User: What is the target, and where does the antibody meet it?

Reply: It is an EfeO-type cupredoxin-like domain-containing protein from Actinomycetota, or possibly one domain of that protein. The site spans neighbouring loops and strands, with a mix of hydrophobic, polar and charged side chains. All structures and outcomes here are computed predictions, and none comes from an experiment.

User: These are the sequences, with heavy and light each numbered sequentially.

Target: MRSKTAIRKPVGSIGAVVATALLAGACGGGSGSSSVAVEPEDGVLRIVADDTHDFDADAYVVSAGELRVDYVQSGFQNHTLVIEGIEDQMRLEVENGGRDSGTVTLQPGRYIIYCDVAGHRDGGMEARLLVE

Starting antibody: VH: QVQLQQSGPELVRPGVSVKISCKGSGHDSDNYVMHWVRQSHVKSLEWIGVIFVLFDKINYNQRFKGKATMTVDKSSSTAYLELARLTSEDSAIYYCSRNEYYGGELTMYWGQGTTLTVSS VL: DIMLTQSPLSLPVSLGDQASISCRSSQGLLFSDGNTYLEWYLQKPGQSPKLLIYKVSNRYSGVPDRFSGSGSGTDFILKISRVEAEDLGVYYCFQINPDSFTFGGGTKLEIK

The predicted pose of the binder on its target:
Amino acid sequence: MRSKTAIRKPVGSIGAVVATALLAGACGGGSGSSSVAVEPEDGVLRIVADDTHDFDADAYVVSAGELRVDYVQSGFQNHTLVIEGIEDQMRLEVENGGRDSGTVTLQPGRYIIYCDVAGHRDGGMEARLLVE
Amino acid sequence: QVQLQQSGPELVRPGVSVKISCKGSGHDSDNYVMHWVRQSHVKSLEWIGVIFVLFDKINYNQRFKGKATMTVDKSSSTAYLELARLTSEDSAIYYCSRNEYYGGELTMYWGQGTTLTVSS
Amino acid sequence: DIMLTQSPLSLPVSLGDQASISCRSSQGLLFSDGNTYLEWYLQKPGQSPKLLIYKVSNRYSGVPDRFSGSGSGTDFILKISRVEAEDLGVYYCFQINPDSFTFGGGTKLEIK
């Protein structure tokens, strides 16, 4: 059974005080977060969005090589999934309880995945993709 | 090619409950959304609610909370709508609709409708 | 609740005419993802509704190009460039907001 935890980054510093946090929407609110990295199951990495600006985990860990990704929306909002620096290699899009899937070939390294809908990344919709 | 087959017409007395089924046929996944709507002469089309089947997540129209209960049996590909404490105002044709979004493209299926008549 | 008001309630036409059906919402329909989830349906007598247009202007698979949707904010229009007999029936607009899914009251397209 897949974890249903929403990824929320702790607001470690409120250096940009309450007003900035409210404007950035960094604390989208949500329950059931996971601190462990999500790994592929049966060779497929599932990434889940909802109606917050967040993914279902803060980090994902995969092996180098070809990665199969299933991107699934548990809510209504349109969200995308891209990998920083190689956005042209895979762009997945979900909305209204739907899904999308794709493949990408990755070298070992640390990557960032994010949603490229305007304002969503700034609102916290990004996560680490660790390729080993 | 999903086809949705709803249960047959119901004639019931006020105060009872009824459960309408919507069975999908064809090869199927659980990654879809199921809507329920009803249609009467007086109020025309009304949205009852939606279930995100993969996640068992349900959103009801506020007007139908306490009246309607939606469930899905994934093993039989059958959605159910239960309506409680029926009155004549619940007489309508009830439709299920299955929506599938994949990569931003929508595929939609409708059941044939189930006529519910509540008479004293 | 978001209310949708359609006009006209009845639209008599001759075959080959252009038809326009209006849907006005009680508030803006721009969703937080930058999309507007407004749909148009046709219901023929004795049938379930059939999707024509989604996201304001996207024609559903198999829908003829004589159907077009447009609009933004609170004002939306369905146009039929050349009405055919198969187009007769009742047209509904429908909007999607996470906690408010609402139909318009319908517009009957019928022969003069």

The best design so far serves as the template for each round. How does heavy lysine 57 to glutamate fare, together with heavy glycine 103 to leucine?

Reply: The pair ranks far worse. In the template, heavy Lys57 hydrogen-bonds to the backbone of target Ser74, and heavy Gly103 pairs backbone to backbone with target Arg99. The variant cannot be placed reliably, so its contacts are unknown. Glutamate cannot donate lysine's hydrogen bond, and leucine may crowd the pairing, but neither edit is isolated.

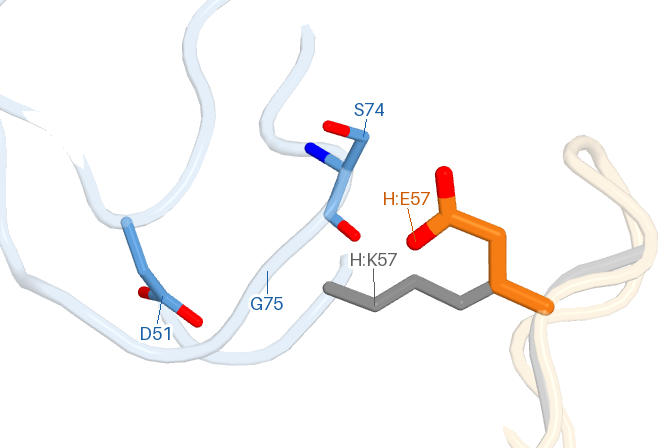
Heavy lysine 57 to glutamate, overlaid on the template's pose near target Asp51, Ser74 and Gly75, with the old side chain gray, the new orange and the target blue. Here and below, any dashes link polar atoms that lie close in one sampled model; the text goes by what most predictions agree on, which may be fewer bonds.

User: What about heavy leucine 54 to isoleucine with heavy phenylalanine 55 to tyrosine?

Reply: That combination is inferior by the score. Heavy Phe55 lies against target Val48, Val72, Gln73 and Ser74, whereas tyrosine trades Val72 and Gln73 for Val11. Heavy position 54 stays peripheral. Heavy Asp30 gains a salt bridge to target Arg99, but heavy Phe52 and Lys57 both lose target Ser74, so the edits may unsettle their loop.

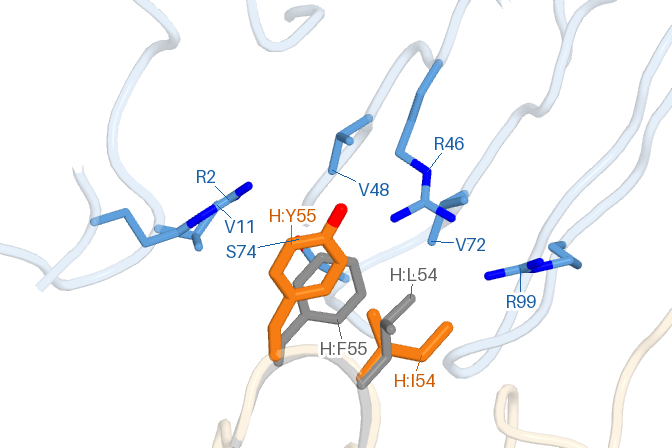
Heavy leucine 54 to isoleucine and phenylalanine 55 to tyrosine, near target Val48, Val72 and Ser74.

User: And light phenylalanine 31 to glutamate?

Reply: It ranks about the same. The original ring touches target Phe76 and Gln77, while glutamate only grazes Gln77. Since an acid can replace the ring without evident cost, that packing seems dispensable.

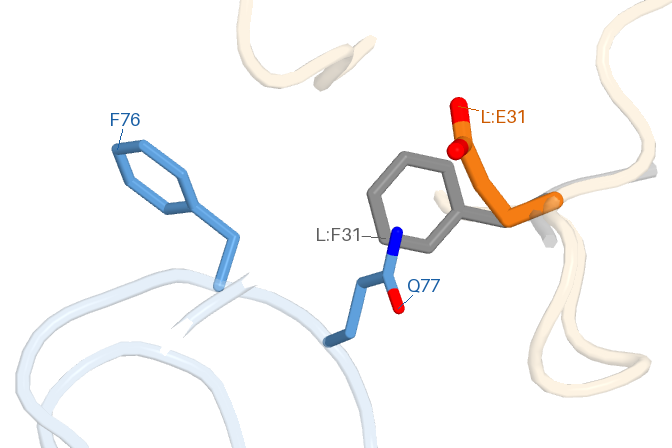
Light phenylalanine 31 to glutamate, beside target Phe76 and Gln77.

User: Suppose the edit is light phenylalanine 31 to tyrosine.

Reply: The score is again level. Tyrosine rests against target Gln77 but gives up Phe76, and its hydroxyl adds no hydrogen bond to the target. The starting design remains the template.

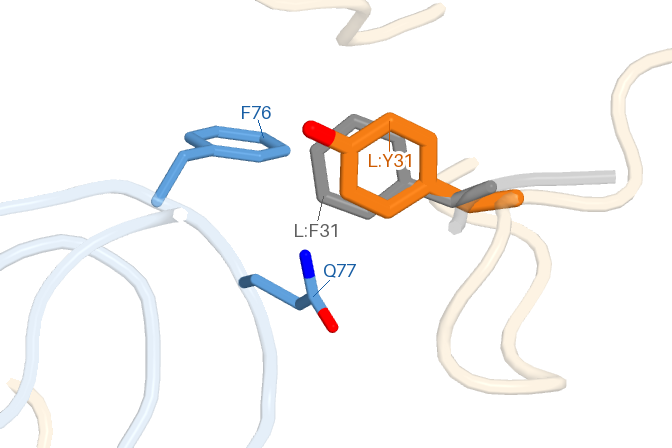
Light phenylalanine 31 to tyrosine, beside target Phe76 and Gln77.

User: What does heavy valine 33 to isoleucine do?

Reply: It leaves the ranking essentially unchanged. Valine just brushes target Asn96 and Gly97, and the longer isoleucine settles against both. Heavy Tyr101 also gains a hydrogen bond to target Asn96. These added contacts bring no clear gain, and valine stays.

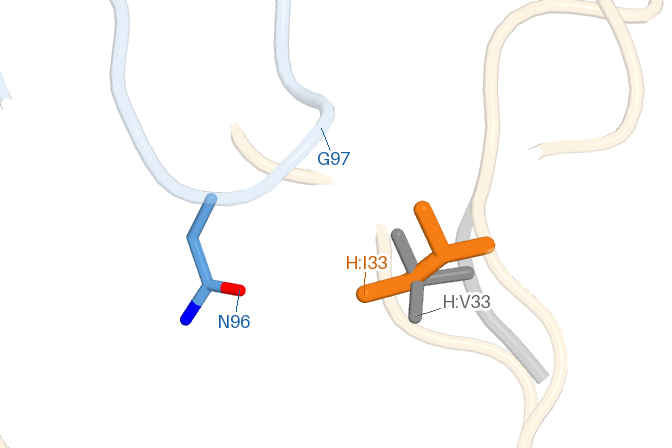
Heavy valine 33 to isoleucine, next to target Asn96 and Gly97.

User: How about heavy tyrosine 101 to asparagine?

Reply: This edit is superior by the score and enters the template. Tyrosine leans on target Glu95 and Asn96, and asparagine gives up those contacts while keeping the backbone hydrogen bond to target Arg99. Around target Phe76, heavy Val50 comes into contact and light Pro98 drops away. A smaller polar residue may let the antibody seat more comfortably against this polar loop, though the contacts alone do not establish that.

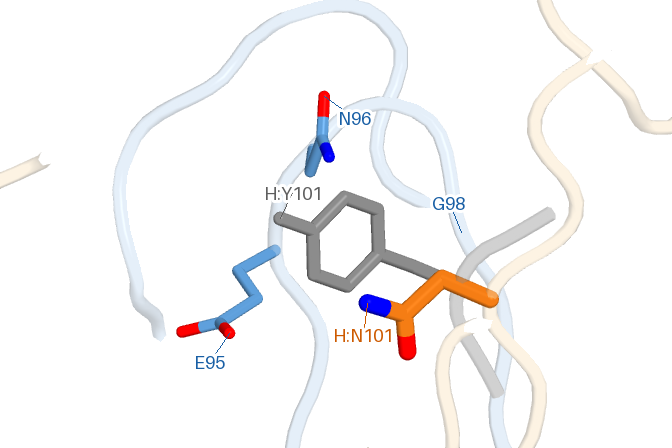
Heavy tyrosine 101 to asparagine, with the old antibody overlaid on the new pose, near target Glu95, Asn96 and Gly98.

User: What happens with heavy phenylalanine 52 to tryptophan plus heavy leucine 106 to methionine?

Reply: Together they rank worse. Heavy Phe52 covers target Ser74, Gly75, Phe76 and Gly97. Tryptophan adds a hydrogen bond to the Gly75 backbone but loses Gly97, and methionine drops leucine's faint touch on target Asn96. Heavy Val50 also leaves target Phe76, and light Ser32 loses its bond to target Gln77. The larger ring may displace its neighbours, although methionine could share the blame.

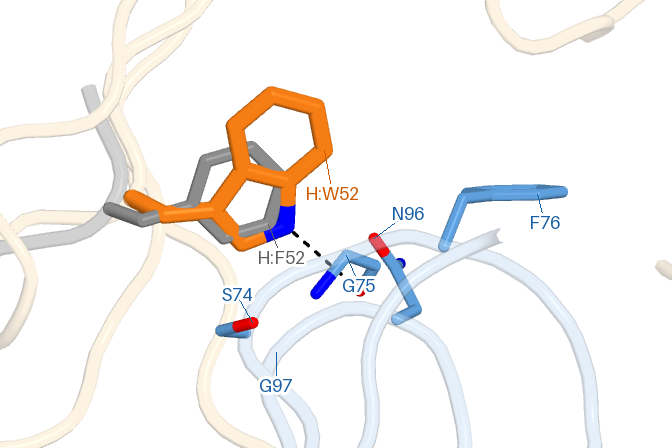
Heavy phenylalanine 52 to tryptophan, among target Ser74, Gly75, Phe76 and Gly97.

User: And heavy valine 33 to leucine, with heavy asparagine 101 to tyrosine?

Reply: The variant is inferior to the template by the score. Heavy Val33 now sits against target Gly97, which leucine only skims. The restored tyrosine keeps the backbone bond to target Arg99 and adds a hydrogen bond to Glu95, but the pose shifts, and heavy Val50 and light Ile96 lose target Phe76. This fits the earlier preference for asparagine, while leucine's share remains unknown.

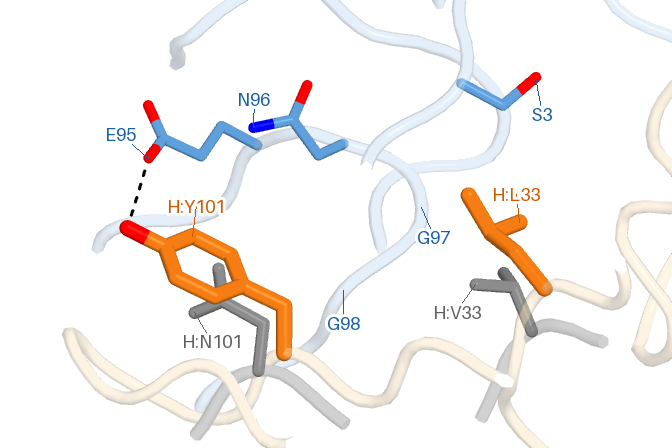
Heavy valine 33 to leucine and asparagine 101 to tyrosine, near target Glu95, Asn96 and Gly97.

User: Where does light phenylalanine 31 to tryptophan land?

Reply: It ties with the template, more or less. Phenylalanine here contacts target Gln77, and tryptophan reaches Phe76 as well. An acid and both larger aromatics have now made little difference, which suggests a tolerant position.

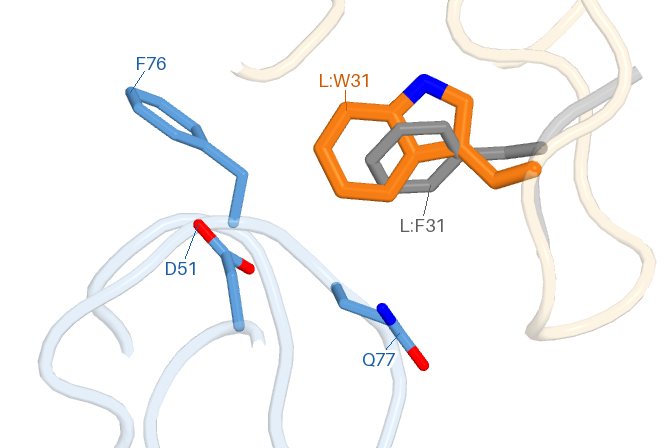
Light phenylalanine 31 to tryptophan, near target Asp51, Phe76 and Gln77.

User: What about heavy glycine 103 to serine?

Reply: The ranking holds steady, so glycine stays. Serine preserves the backbone bond to target Arg99 and adds a hydrogen bond to target Asp100. A small side chain evidently fits, but an exposed hydrogen bond may earn little because it replaces bonds to water.

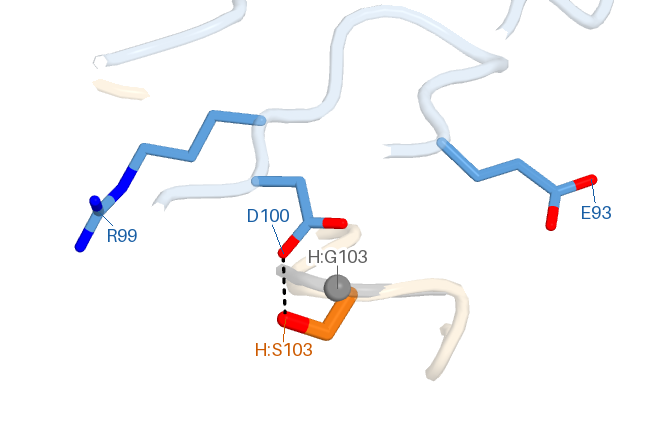
Heavy glycine 103 to serine, near target Glu93, Arg99 and Asp100.

User: How do heavy glycine 104 to leucine and light phenylalanine 31 to leucine do together?

Reply: They rank better, and both join the template. Heavy Gly104 scarcely reaches target Glu93, whereas leucine lies against Glu93 and Glu95, plausibly along the nonpolar stems of those acids. Light Leu31 keeps phenylalanine's contact with target Gln77. Heavy Asn101 now hydrogen-bonds to target Asn96, and the light Asp33 backbone to target Gln77. The new packing makes heavy Leu104 an appealing explanation, but neither edit is tested alone.

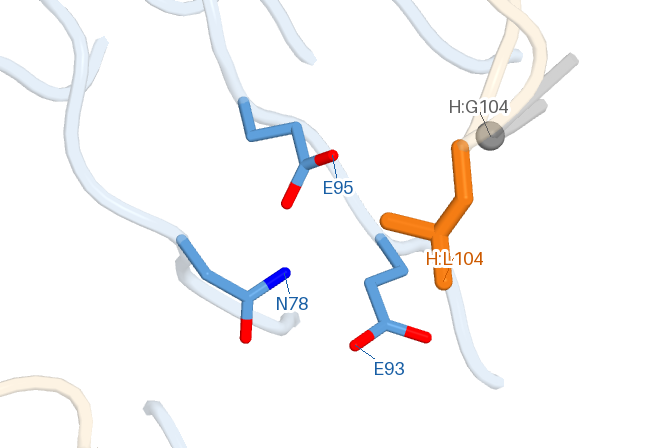
Heavy glycine 104 to leucine, near target Asn78, Glu93 and Glu95.

User: What does heavy glycine 103 to serine do on this template?

Reply: Once more the score shows no real change. Serine keeps glycine's bond to target Arg99 and adds the one to Asp100. Heavy Asn101 swaps target Asn96 for Gly98 and the Glu95 backbone, and heavy Leu104 reaches target Val94. The loop rearranges its contacts without net benefit, so glycine remains.

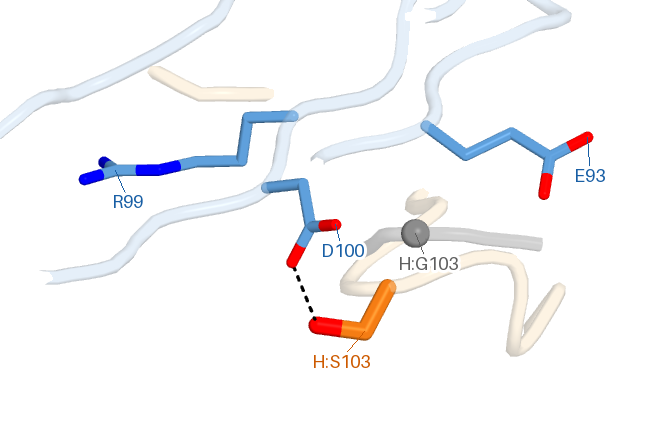
Heavy glycine 103 to serine, beside target Glu93, Arg99 and Asp100.

User: And light phenylalanine 101 to leucine?

Reply: Leucine is superior by the score and is carried forward. Both side chains contact target Phe76, and the only other difference is that heavy Phe55 loses target Val11, so the contacts do not explain the gain. Perhaps a smaller, more flexible hydrophobic group fits the target's ring more easily.

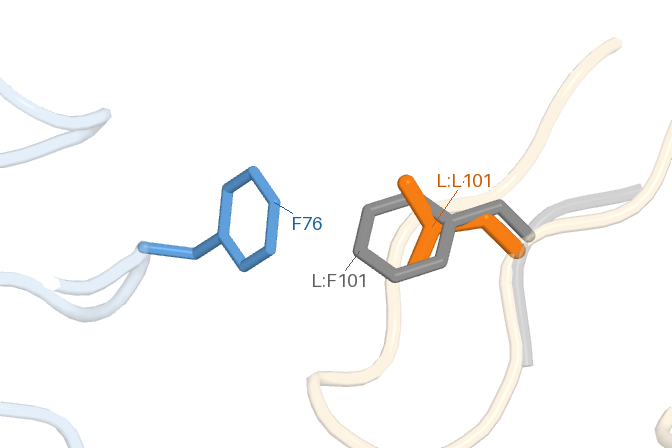
Light phenylalanine 101 to leucine, against target Phe76.

User: What comes of heavy asparagine 31 to alanine?

Reply: It ranks level with the template and is not kept. Alanine touches target Arg99 just as asparagine does, which suggests that the amide contributes little to this contact.

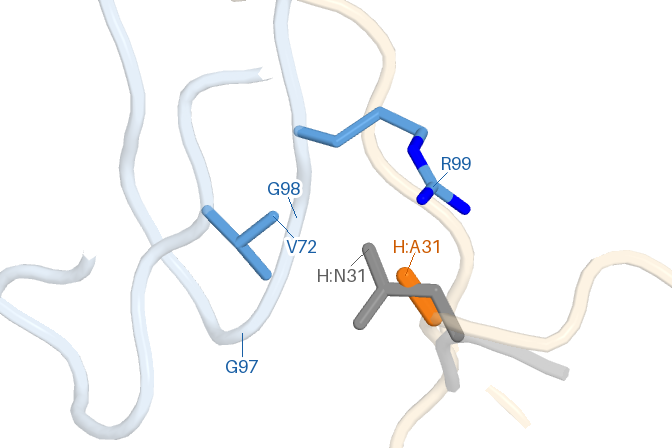
Heavy asparagine 31 to alanine, near target Gly97, Gly98 and Arg99.

User: How about heavy leucine 106 to asparagine?

Reply: There is no appreciable difference by the score, and leucine stays. Either residue only brushes target Asn96. Heavy Asn101 loses its hydrogen bond to that same residue, so the bond appears not to be essential.

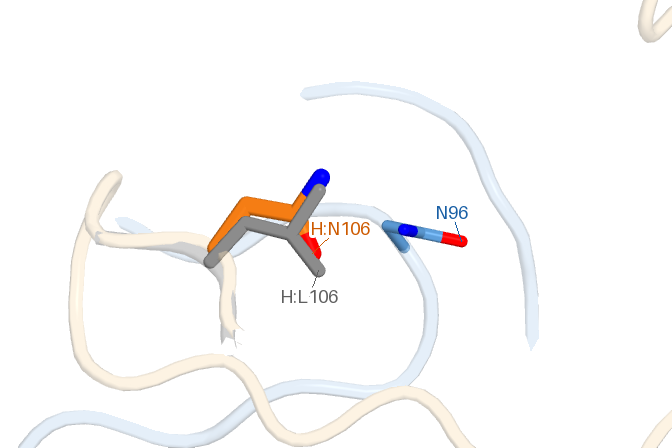
Heavy leucine 106 to asparagine, near target Asn96.

User: What about heavy phenylalanine 55 to tyrosine by itself?

Reply: It ranks worse. Phenylalanine covers target Val48, Val72 and Ser74, while tyrosine keeps the valines and exchanges Ser74 for Arg46. Both variants carrying this tyrosine fall behind, despite losing different contacts, and neither shows it hydrogen-bonding to the target. A plausible inference is that the hydroxyl sits poorly on this largely hydrophobic patch.

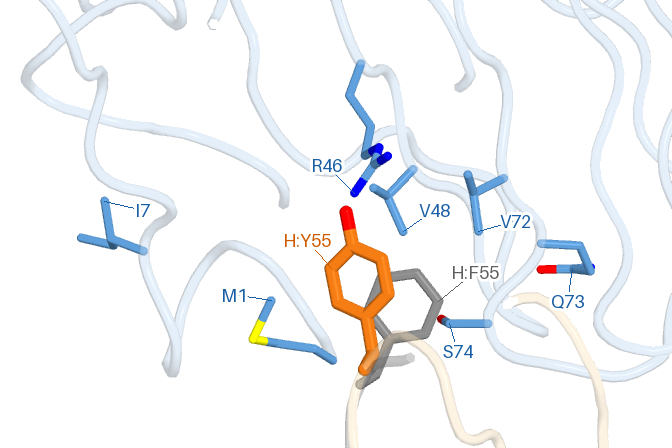
Heavy phenylalanine 55 to tyrosine, near target Arg46, Val48, Val72 and Ser74.

User: Which design is best overall?

Reply: It is the one combining heavy tyrosine 101 to asparagine, heavy glycine 104 to leucine, light phenylalanine 31 to leucine and light phenylalanine 101 to leucine. It ranks far better than the start, and its interface is predicted with confidence.

Final antibody: VH: QVQLQQSGPELVRPGVSVKISCKGSGHDSDNYVMHWVRQSHVKSLEWIGVIFVLFDKINYNQRFKGKATMTVDKSSSTAYLELARLTSEDSAIYYCSRNENYGLELTMYWGQGTTLTVSS VL: DIMLTQSPLSLPVSLGDQASISCRSSQGLLLSDGNTYLEWYLQKPGQSPKLLIYKVSNRYSGVPDRFSGSGSGTDFILKISRVEAEDLGVYYCFQINPDSLTFGGGTKLEIK

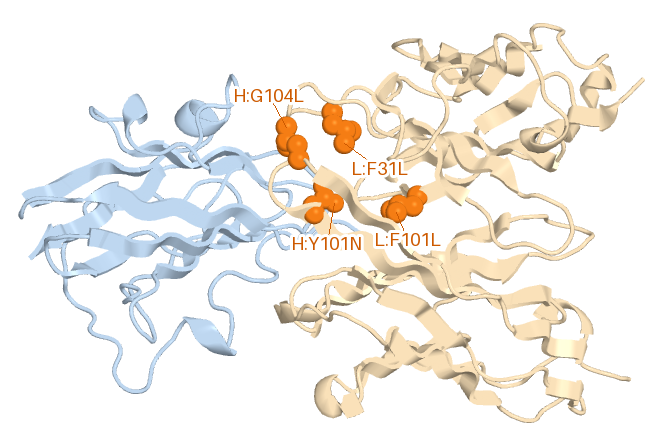
The whole final complex, with the target pale blue, the antibody pale orange and side chains that differ from the start as orange spheres.

User: So what does this target want from a binder?

Reply: The predictions favor a hydrophobic cradle for target Phe76, formed by heavy His35, Val50 and Phe52 with light Ile96 and Leu101, where leucine outranks phenylalanine. Heavy position 55 favors phenylalanine over target Val48 and Val72, with heavy Lys57 bonding to the target Ser74 backbone.

Along target Arg99, they favor backbone pairing from a compact, polar heavy Asn101 and a small residue at heavy 103, alongside a salt bridge from heavy Asp30. Heavy Leu104 covers target Glu93 and Glu95, though its benefit is seen only together with light Leu31. Light Lys55 offsets the charge of target Glu95, and light Ser32, Asp33 and Tyr37 hydrogen-bond to target Gln77 and Asn78, but no edit tests these. Light 31, heavy 31 and heavy 106 look tolerant.

The predictions disfavor tyrosine at heavy 55 or 101. They also disfavor heavy Trp52 with Met106, and especially heavy Glu57 with Leu103, each judged only as a pair. Extra bulk or an extra hydrogen bond does not reliably improve predicted binding here, and fit appears to matter more.